User: The target is UPF0102 protein ER308_05015 from Actinomycetota, possibly just one domain of it: MTQRRARLGRIGERMATRHLQDAGLEVLDRNWRCPDDEVRGEIDLVARDGETLVVCEVKTRRRGDDGEPLVAVDARKARRLRRLAAAWLAQDDRSWPGVRIDAIAVSWPASGGSARVVHVRGVA
The starting nanobody is: EVQLLESGGGEVQPGGSLRLSCAASGFTLSSYNMSWYRQAPGKQREWVSTILSLGITLYAESVKGRFTISRDNAKNTLYLQMSSLRAEDTAVYYCATSLGGGDTVEVQGASYWGQGTLVTVKP

The predicted pose of the binder on its target:
Amino acid sequence: MTQRRARLGRIGERMATRHLQDAGLEVLDRNWRCPDDEVRGEIDLVARDGETLVVCEVKTRRRGDDGEPLVAVDARKARRLRRLAAAWLAQDDRSWPGVRIDAIAVSWPASGGSARVVHVRGVA
Amino acid sequence: EVQLLESGGGEVQPGGSLRLSCAASGFTLSSYNMSWYRQAPGKQREWVSTILSLGITLYAESVKGRFTISRDNAKNTLYLQMSSLRAEDTAVYYCATSLGGGDTVEVQGASYWGQGTLVTVKP
Repeated sequence: MTQRRARLGRIGERMATRHLQDAGLEVLDRNWRCPDDEVRGEIDLVARDGETLVVCEVKTRRRGDDGEPLVAVDARKARRLRRLAAAWLAQDDRSWPGVRIDAIAVSWPASGGSARVVHVRGVA
Repeated sequence: EVQLLESGGGEVQPGGSLRLSCAASGFTLSSYNMSWYRQAPGKQREWVSTILSLGITLYAESVKGRFTISRDNAKNTLYLQMSSLRAEDTAVYYCATSLGGGDTVEVQGASYWGQGTLVTVKP
């Protein structure tokens, strides 16, 4: 069960990466963790959209989870992601005029078939 | 010309329900991603919910499970069914769109906005 969820999560992150790249974004980091644990947690994907840094949260759903809302990031998660983004920026030499949090949901409809990718830009 | 007109706001007790409507004109509502936003006094406007042109619905975490976005394509009208209302849901509610479609949606803002409808949840 845990191995199956880990594999599904890896597949979802790969699909999100391809989606971002197809949309013209450059993926800069994956599964980034702040050194020295100053901010605990992980950024699923860090990407560039022109001059904007994009921090992406990726949510992967099991097949048949069609009614699940959401690509929403709650206030507590959004606050943590902002702190992680600041930590990432502190280690980067470039200037970033904009910073944005996006969410990407990857799901497989109950009816079967291909995965669906929903990208919510600027969720927080 | 694109116009959005919200209605259905009012005063309600905690735990109560309201349905907001947004009549759209100048475009076919079902062809585009449509959103609800809200703004409480002294706060920034916040995204509430979106229905994608393809019918997928999205919700802010604060309203998930309590609000339902829907549309009636024959009436060219967007709805927000609100239930289990709380004092923090008090706000002016706006429908909005950027006339965008597909599975990518921008929720930080929109190009076209209605005038808003006030929802007050009594203490």
How does it sit?

Reply: With each chain numbered sequentially, the binder's CDR3 runs along a target strand. Binder Asp103, Val105 and Val107 form backbone hydrogen bonds with target His119 and Arg121. Both valines lie against target Val120, and binder Glu106 forms a salt bridge with Arg121. CDR2 meets target Pro69, Arg116 and Val118. All structures and binding effects here are model predictions, and experiments might show otherwise.

User: What happens in the first trial, with T57W, Y59I and V105M?

Reply: Predicted affinity falls sharply. Originally, binder Thr57 grazes target Pro69 and Leu70, Tyr59 rests on target Pro69, and Val105 sits in the paired strand. The variant cannot be placed reliably, and no single replacement can be blamed.

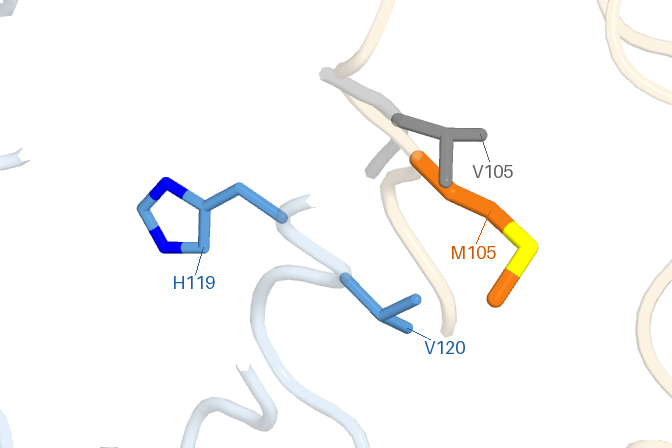
V105M beside target His119 and Val120, with the old side chain gray, the new one orange and target residues blue. Each close-up shows one of several predicted models, with close polar atoms joined by dashes; some don't hold up in repeat predictions, and the text doesn't count them.

User: What about E106D?

Reply: Predicted affinity rises, making this the running best. Binder Asp106 keeps glutamate's packing and salt bridge with target Arg121. Nearby, binder Gln108 gains contact with target Arg100 but loses its hydrogen bond to the target Gly122 backbone. The shorter acid may let the loop settle more comfortably.

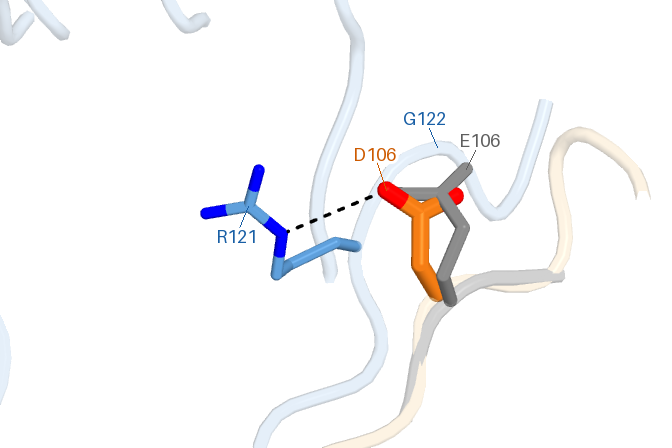
E106D with target Arg121 and Gly122.

User: And L54S, D103N and S111D together?

Reply: The combination is computed to be favorable, and all three join the running best. Binder Asn103 keeps the backbone hydrogen bond to target His119, while positions 54 and 111 have no lasting target contact before or after. The contacts do not explain the gain.

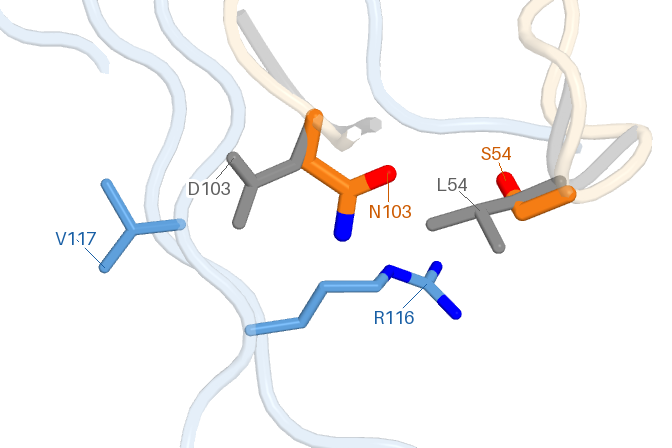
D103N and L54S with target Arg116 and Val117.

User: How do T104Q, D106E and Q108W fare?

Reply: They are far inferior by the score. In the running best, binder Thr104, Asp106 and Gln108 together cover target His119, Arg121, Arg100 and Gly122. The variant has no dependable bound arrangement, and the effects cannot be separated.

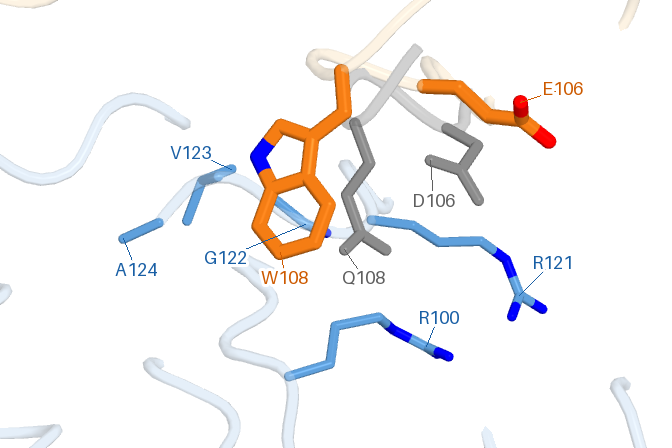
Q108W and D106E with target Arg100, Arg121 and Gly122.

User: What does Q108I do alone?

Reply: Predicted affinity decreases greatly. Binder Ile108 touches target Gly122 but no longer Arg100. Binder Asp106 also loses its salt bridge, and Val107 leaves target Val120, suggesting that this branched, nonpolar replacement disturbs its neighbors.

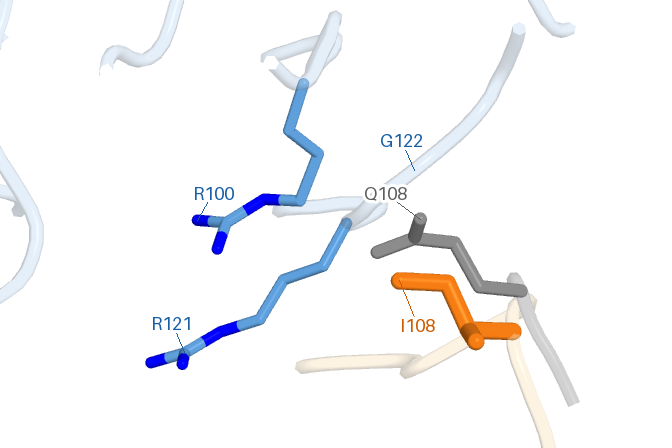
Q108I beside target Arg100, Arg121 and Gly122.

User: And T104W?

Reply: Predicted affinity is much lower. Tryptophan keeps threonine's contacts with target His119 and Arg121 and also reaches target His19 and Ala23, but binder Asp106 stops packing against Arg121. The extra surface may come at the expense of fit along the strand.

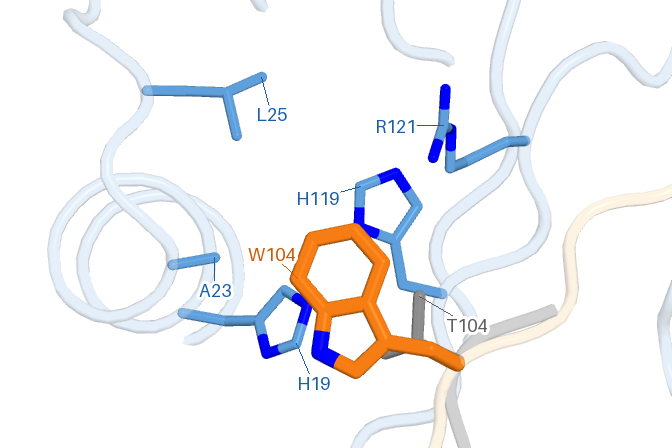
T104W among target His19, Ala23, His119 and Arg121.

User: What comes of L52N, V107A and Q108R?

Reply: This trial is computed to be strongly unfavorable. Binder position 52 still only brushes target Val118, and Arg108 retains glutamine's partners. Binder Ala107 keeps its backbone hydrogen bond, but neither it nor Val105 packs against target Val120, and the Asp106 salt bridge disappears. Those losses plausibly matter, though no replacement is isolated.

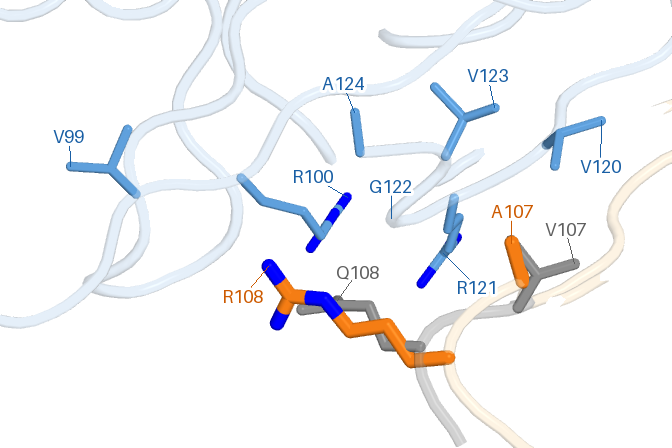
V107A and Q108R with target Arg100, Val120, Arg121 and Gly122.

User: How about Q108F?

Reply: Predicted affinity falls steeply. Phenylalanine keeps glutamine's contacts with target Arg100 and Gly122 and adds Arg121, yet binder Val105 and Val107 both lose target Val120. As with isoleucine, a hydrophobic residue here seems to unsettle the neighboring packing.

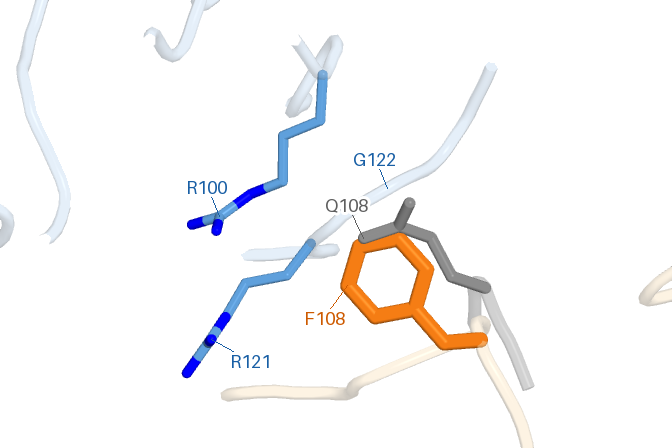
Q108F with target Arg100, Arg121 and Gly122.

User: What about Y59V, N103A and V105W?

Reply: The variant is far inferior by the score. Beforehand, binder Tyr59 skims the target loop from Leu70 to Ala72, while Asn103 and Val105 pair with the target strand. No trustworthy pose emerges afterward. Crowding at binder position 105 is one possible cause.

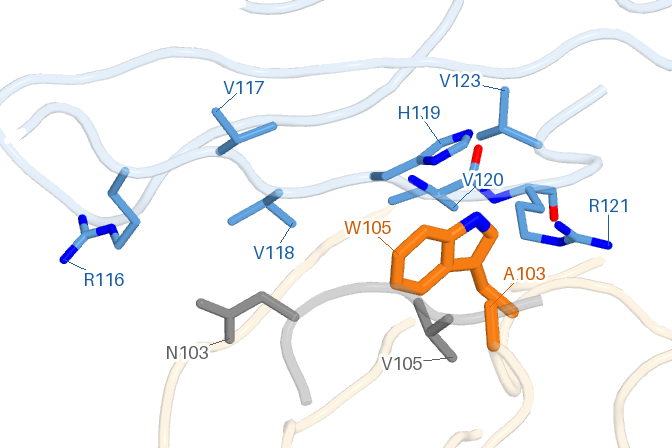
V105W and N103A laid onto the earlier design's pose, along target Arg116 to Arg121.

User: And V105Y by itself?

Reply: Predicted affinity decreases sharply. Binder Val105 lies against target Val120 while its backbone bonds to target His119 and Arg121; with tyrosine, the binder's placement is uncertain. Compact, beta-branched valine favors strand geometry, which may also bear on the combinations containing methionine or tryptophan here.

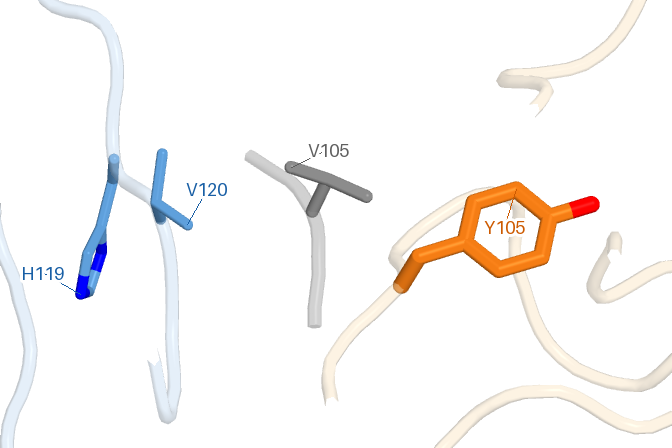
V105Y laid onto the earlier design's pose, beside target His119 and Val120.

User: What does T104D do?

Reply: It is computed to be unfavorable. Binder Asp104 still touches target His119 and forms a salt bridge with Arg121, but binder Asp106 loses its own. The acids appear to compete for one partner. New contacts from binder Leu58 to target Pro69 and from Gln108 to the target Gly122 backbone do not make up the difference.

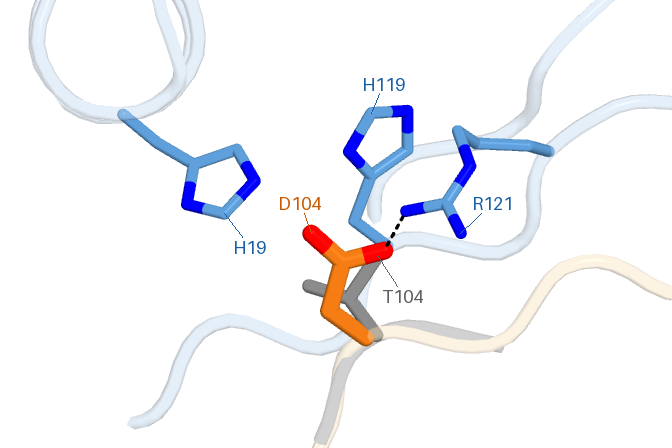
T104D with target His19, His119 and Arg121.

User: And V107E?

Reply: Predicted affinity is far lower. Binder Val107 covers target Val120 and bonds to the Arg121 backbone, whereas the variant has no reliable pose. A charged group probably suits this nonpolar spot poorly.

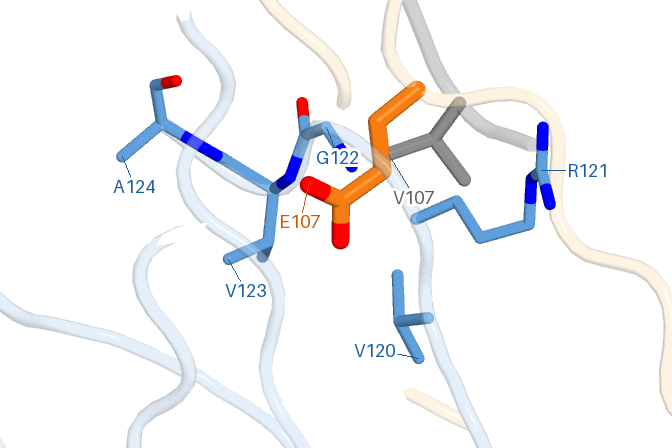
V107E laid onto the earlier design's pose, near target Val120, Arg121 and Val123.

User: How does G100K fare?

Reply: Predicted affinity increases, and the replacement enters the running best. Neither glycine nor lysine makes steady target contact. Elsewhere, binder Leu58, Tyr59 and Glu61 gain contacts with target Pro69, Glu68 and Ala72, respectively. The effect may be indirect, since replacing glycine restricts a loop's flexibility.

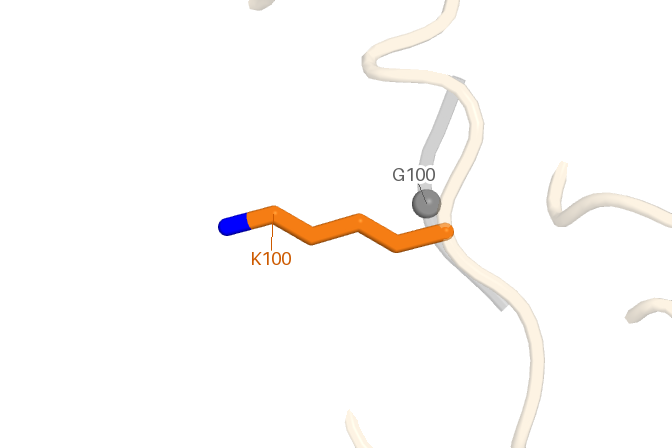
G100K, with no target residue close enough to draw.

User: What about its neighbor, L99D?

Reply: Predicted affinity is essentially unchanged, so the running best keeps Leu99. Neither side chain engages the target consistently, which may explain the tolerance for such different chemistry.

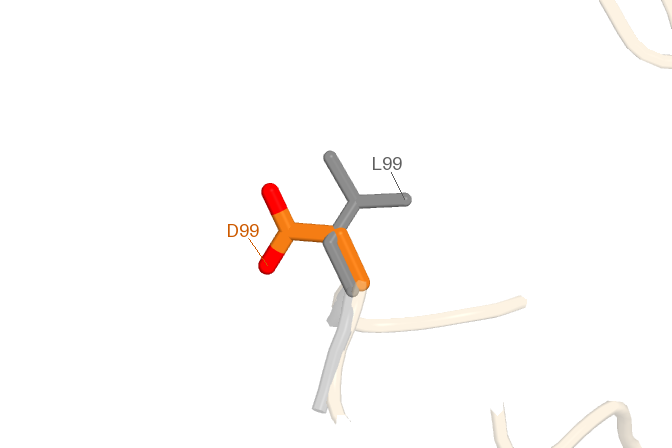
L99D, with no target residue near enough to show.

User: In CDR2, what does I56R do?

Reply: It is computed to be highly unfavorable. Binder Ile56 rests against target Pro69 and Arg116, and the variant cannot be positioned with confidence. Arginine may spoil that packing while bringing a positive charge close to Arg116.

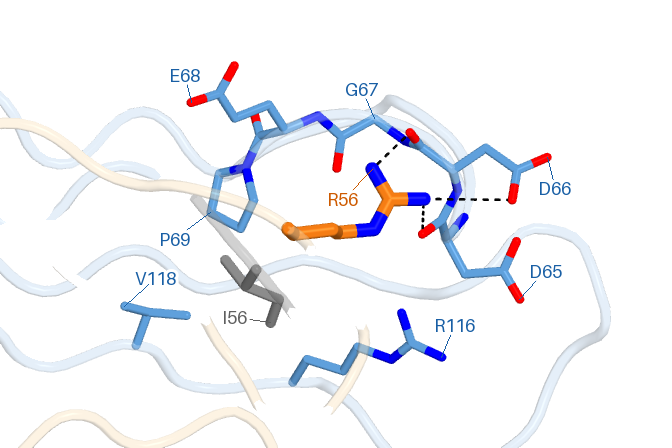
I56R with target Glu68, Pro69, Arg116 and Val118.

User: And L58V?

Reply: Predicted affinity falls a long way. Binder Leu58 spans target Pro69, Val71 and Val118, but the shorter valine misses Val118. Binder Glu61 also ends up near the like-charged target Asp74. Leucine's reach seems necessary to bridge the target's loop and strand.

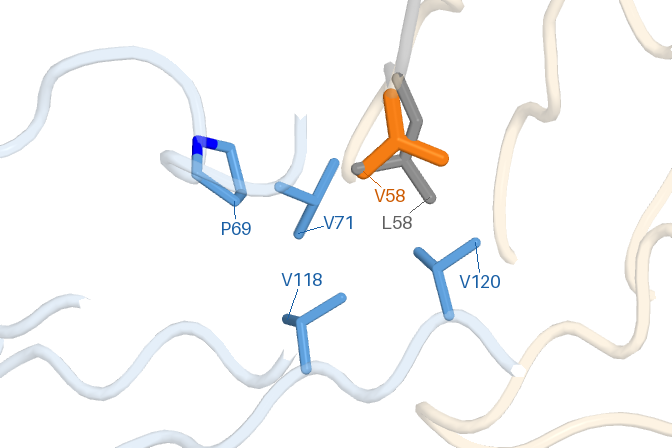
L58V among target Pro69, Val71, Val118 and Val120.

User: What happens with V107W?

Reply: It is greatly inferior by the score. Valine's fit against target Val120 gives way to an uncertain pose. Tryptophan is hydrophobic too, so size and shape probably matter here as well as polarity.

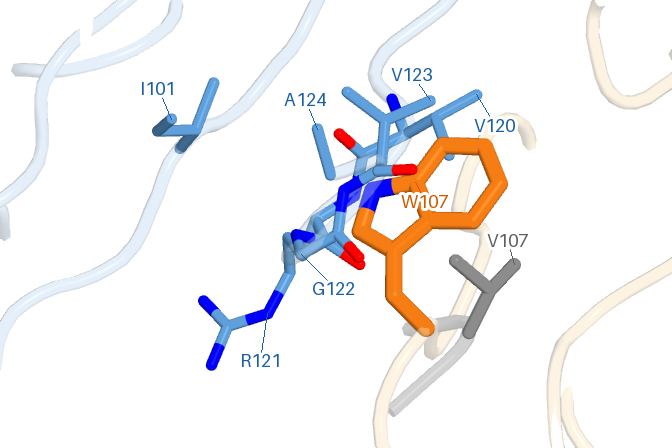
V107W laid onto the earlier design's pose, near target Ile101, Val120 and Arg121.

User: And I56Y?

Reply: Predicted affinity is lower. Tyrosine keeps target Arg116 but trades Pro69 for Val118, which binder Leu52 now also contacts. Binder Leu58 loses target Pro69, and Tyr59 loses target Glu68. The ring may draw CDR2 away from that target loop.

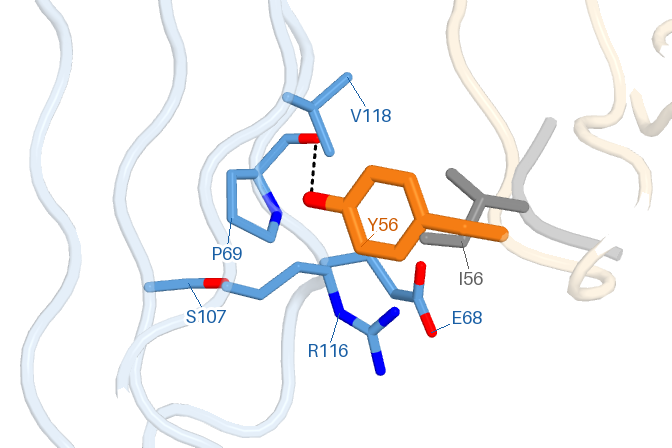
I56Y with target Glu68, Pro69, Arg116 and Val118.

User: Which design is best overall?

Reply: The one carrying L54S, G100K, D103N, E106D and S111D: EVQLLESGGGEVQPGGSLRLSCAASGFTLSSYNMSWYRQAPGKQREWVSTILSSGITLYAESVKGRFTISRDNAKNTLYLQMSSLRAEDTAVYYCATSLKGGNTVDVQGADYWGQGTLVTVKP

Its predicted affinity is far higher than the starting design's, and its interface is modelled with confidence. The framework contributes too, with binder Trp47 against target Val123 and binder Glu61 against target Ala72 and Asp74.

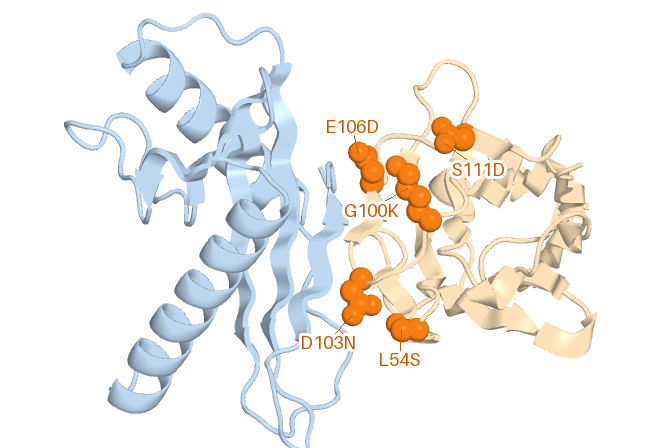
The whole final complex, with the target pale blue, the binder pale orange and side chains that differ from the start as orange spheres.

User: What does this target want from a binder?

Reply: The predictions favor a CDR3 that pairs its backbone with target His119 and Arg121, with compact valines at binder positions 105 and 107 against target Val120. They favor a short acid at binder position 106 for target Arg121, a small, neutral threonine at 104, and a polar glutamine at 108 for target Arg100 and Gly122. In CDR2, aliphatic Ile56 and Leu58 link the target's Pro69 loop to its strand, and away from the contact surface, lysine is preferred to glycine at binder position 100.

They disfavor aromatic bulk at binder positions 56, 104, 105, 107 and 108, isoleucine at 108, an acid at 104 or 107, arginine at 56 and a shorter side chain at 58. Added contacts tend not to raise predicted affinity when they cost the packing on target Val120 or Asp106's hold on target Arg121.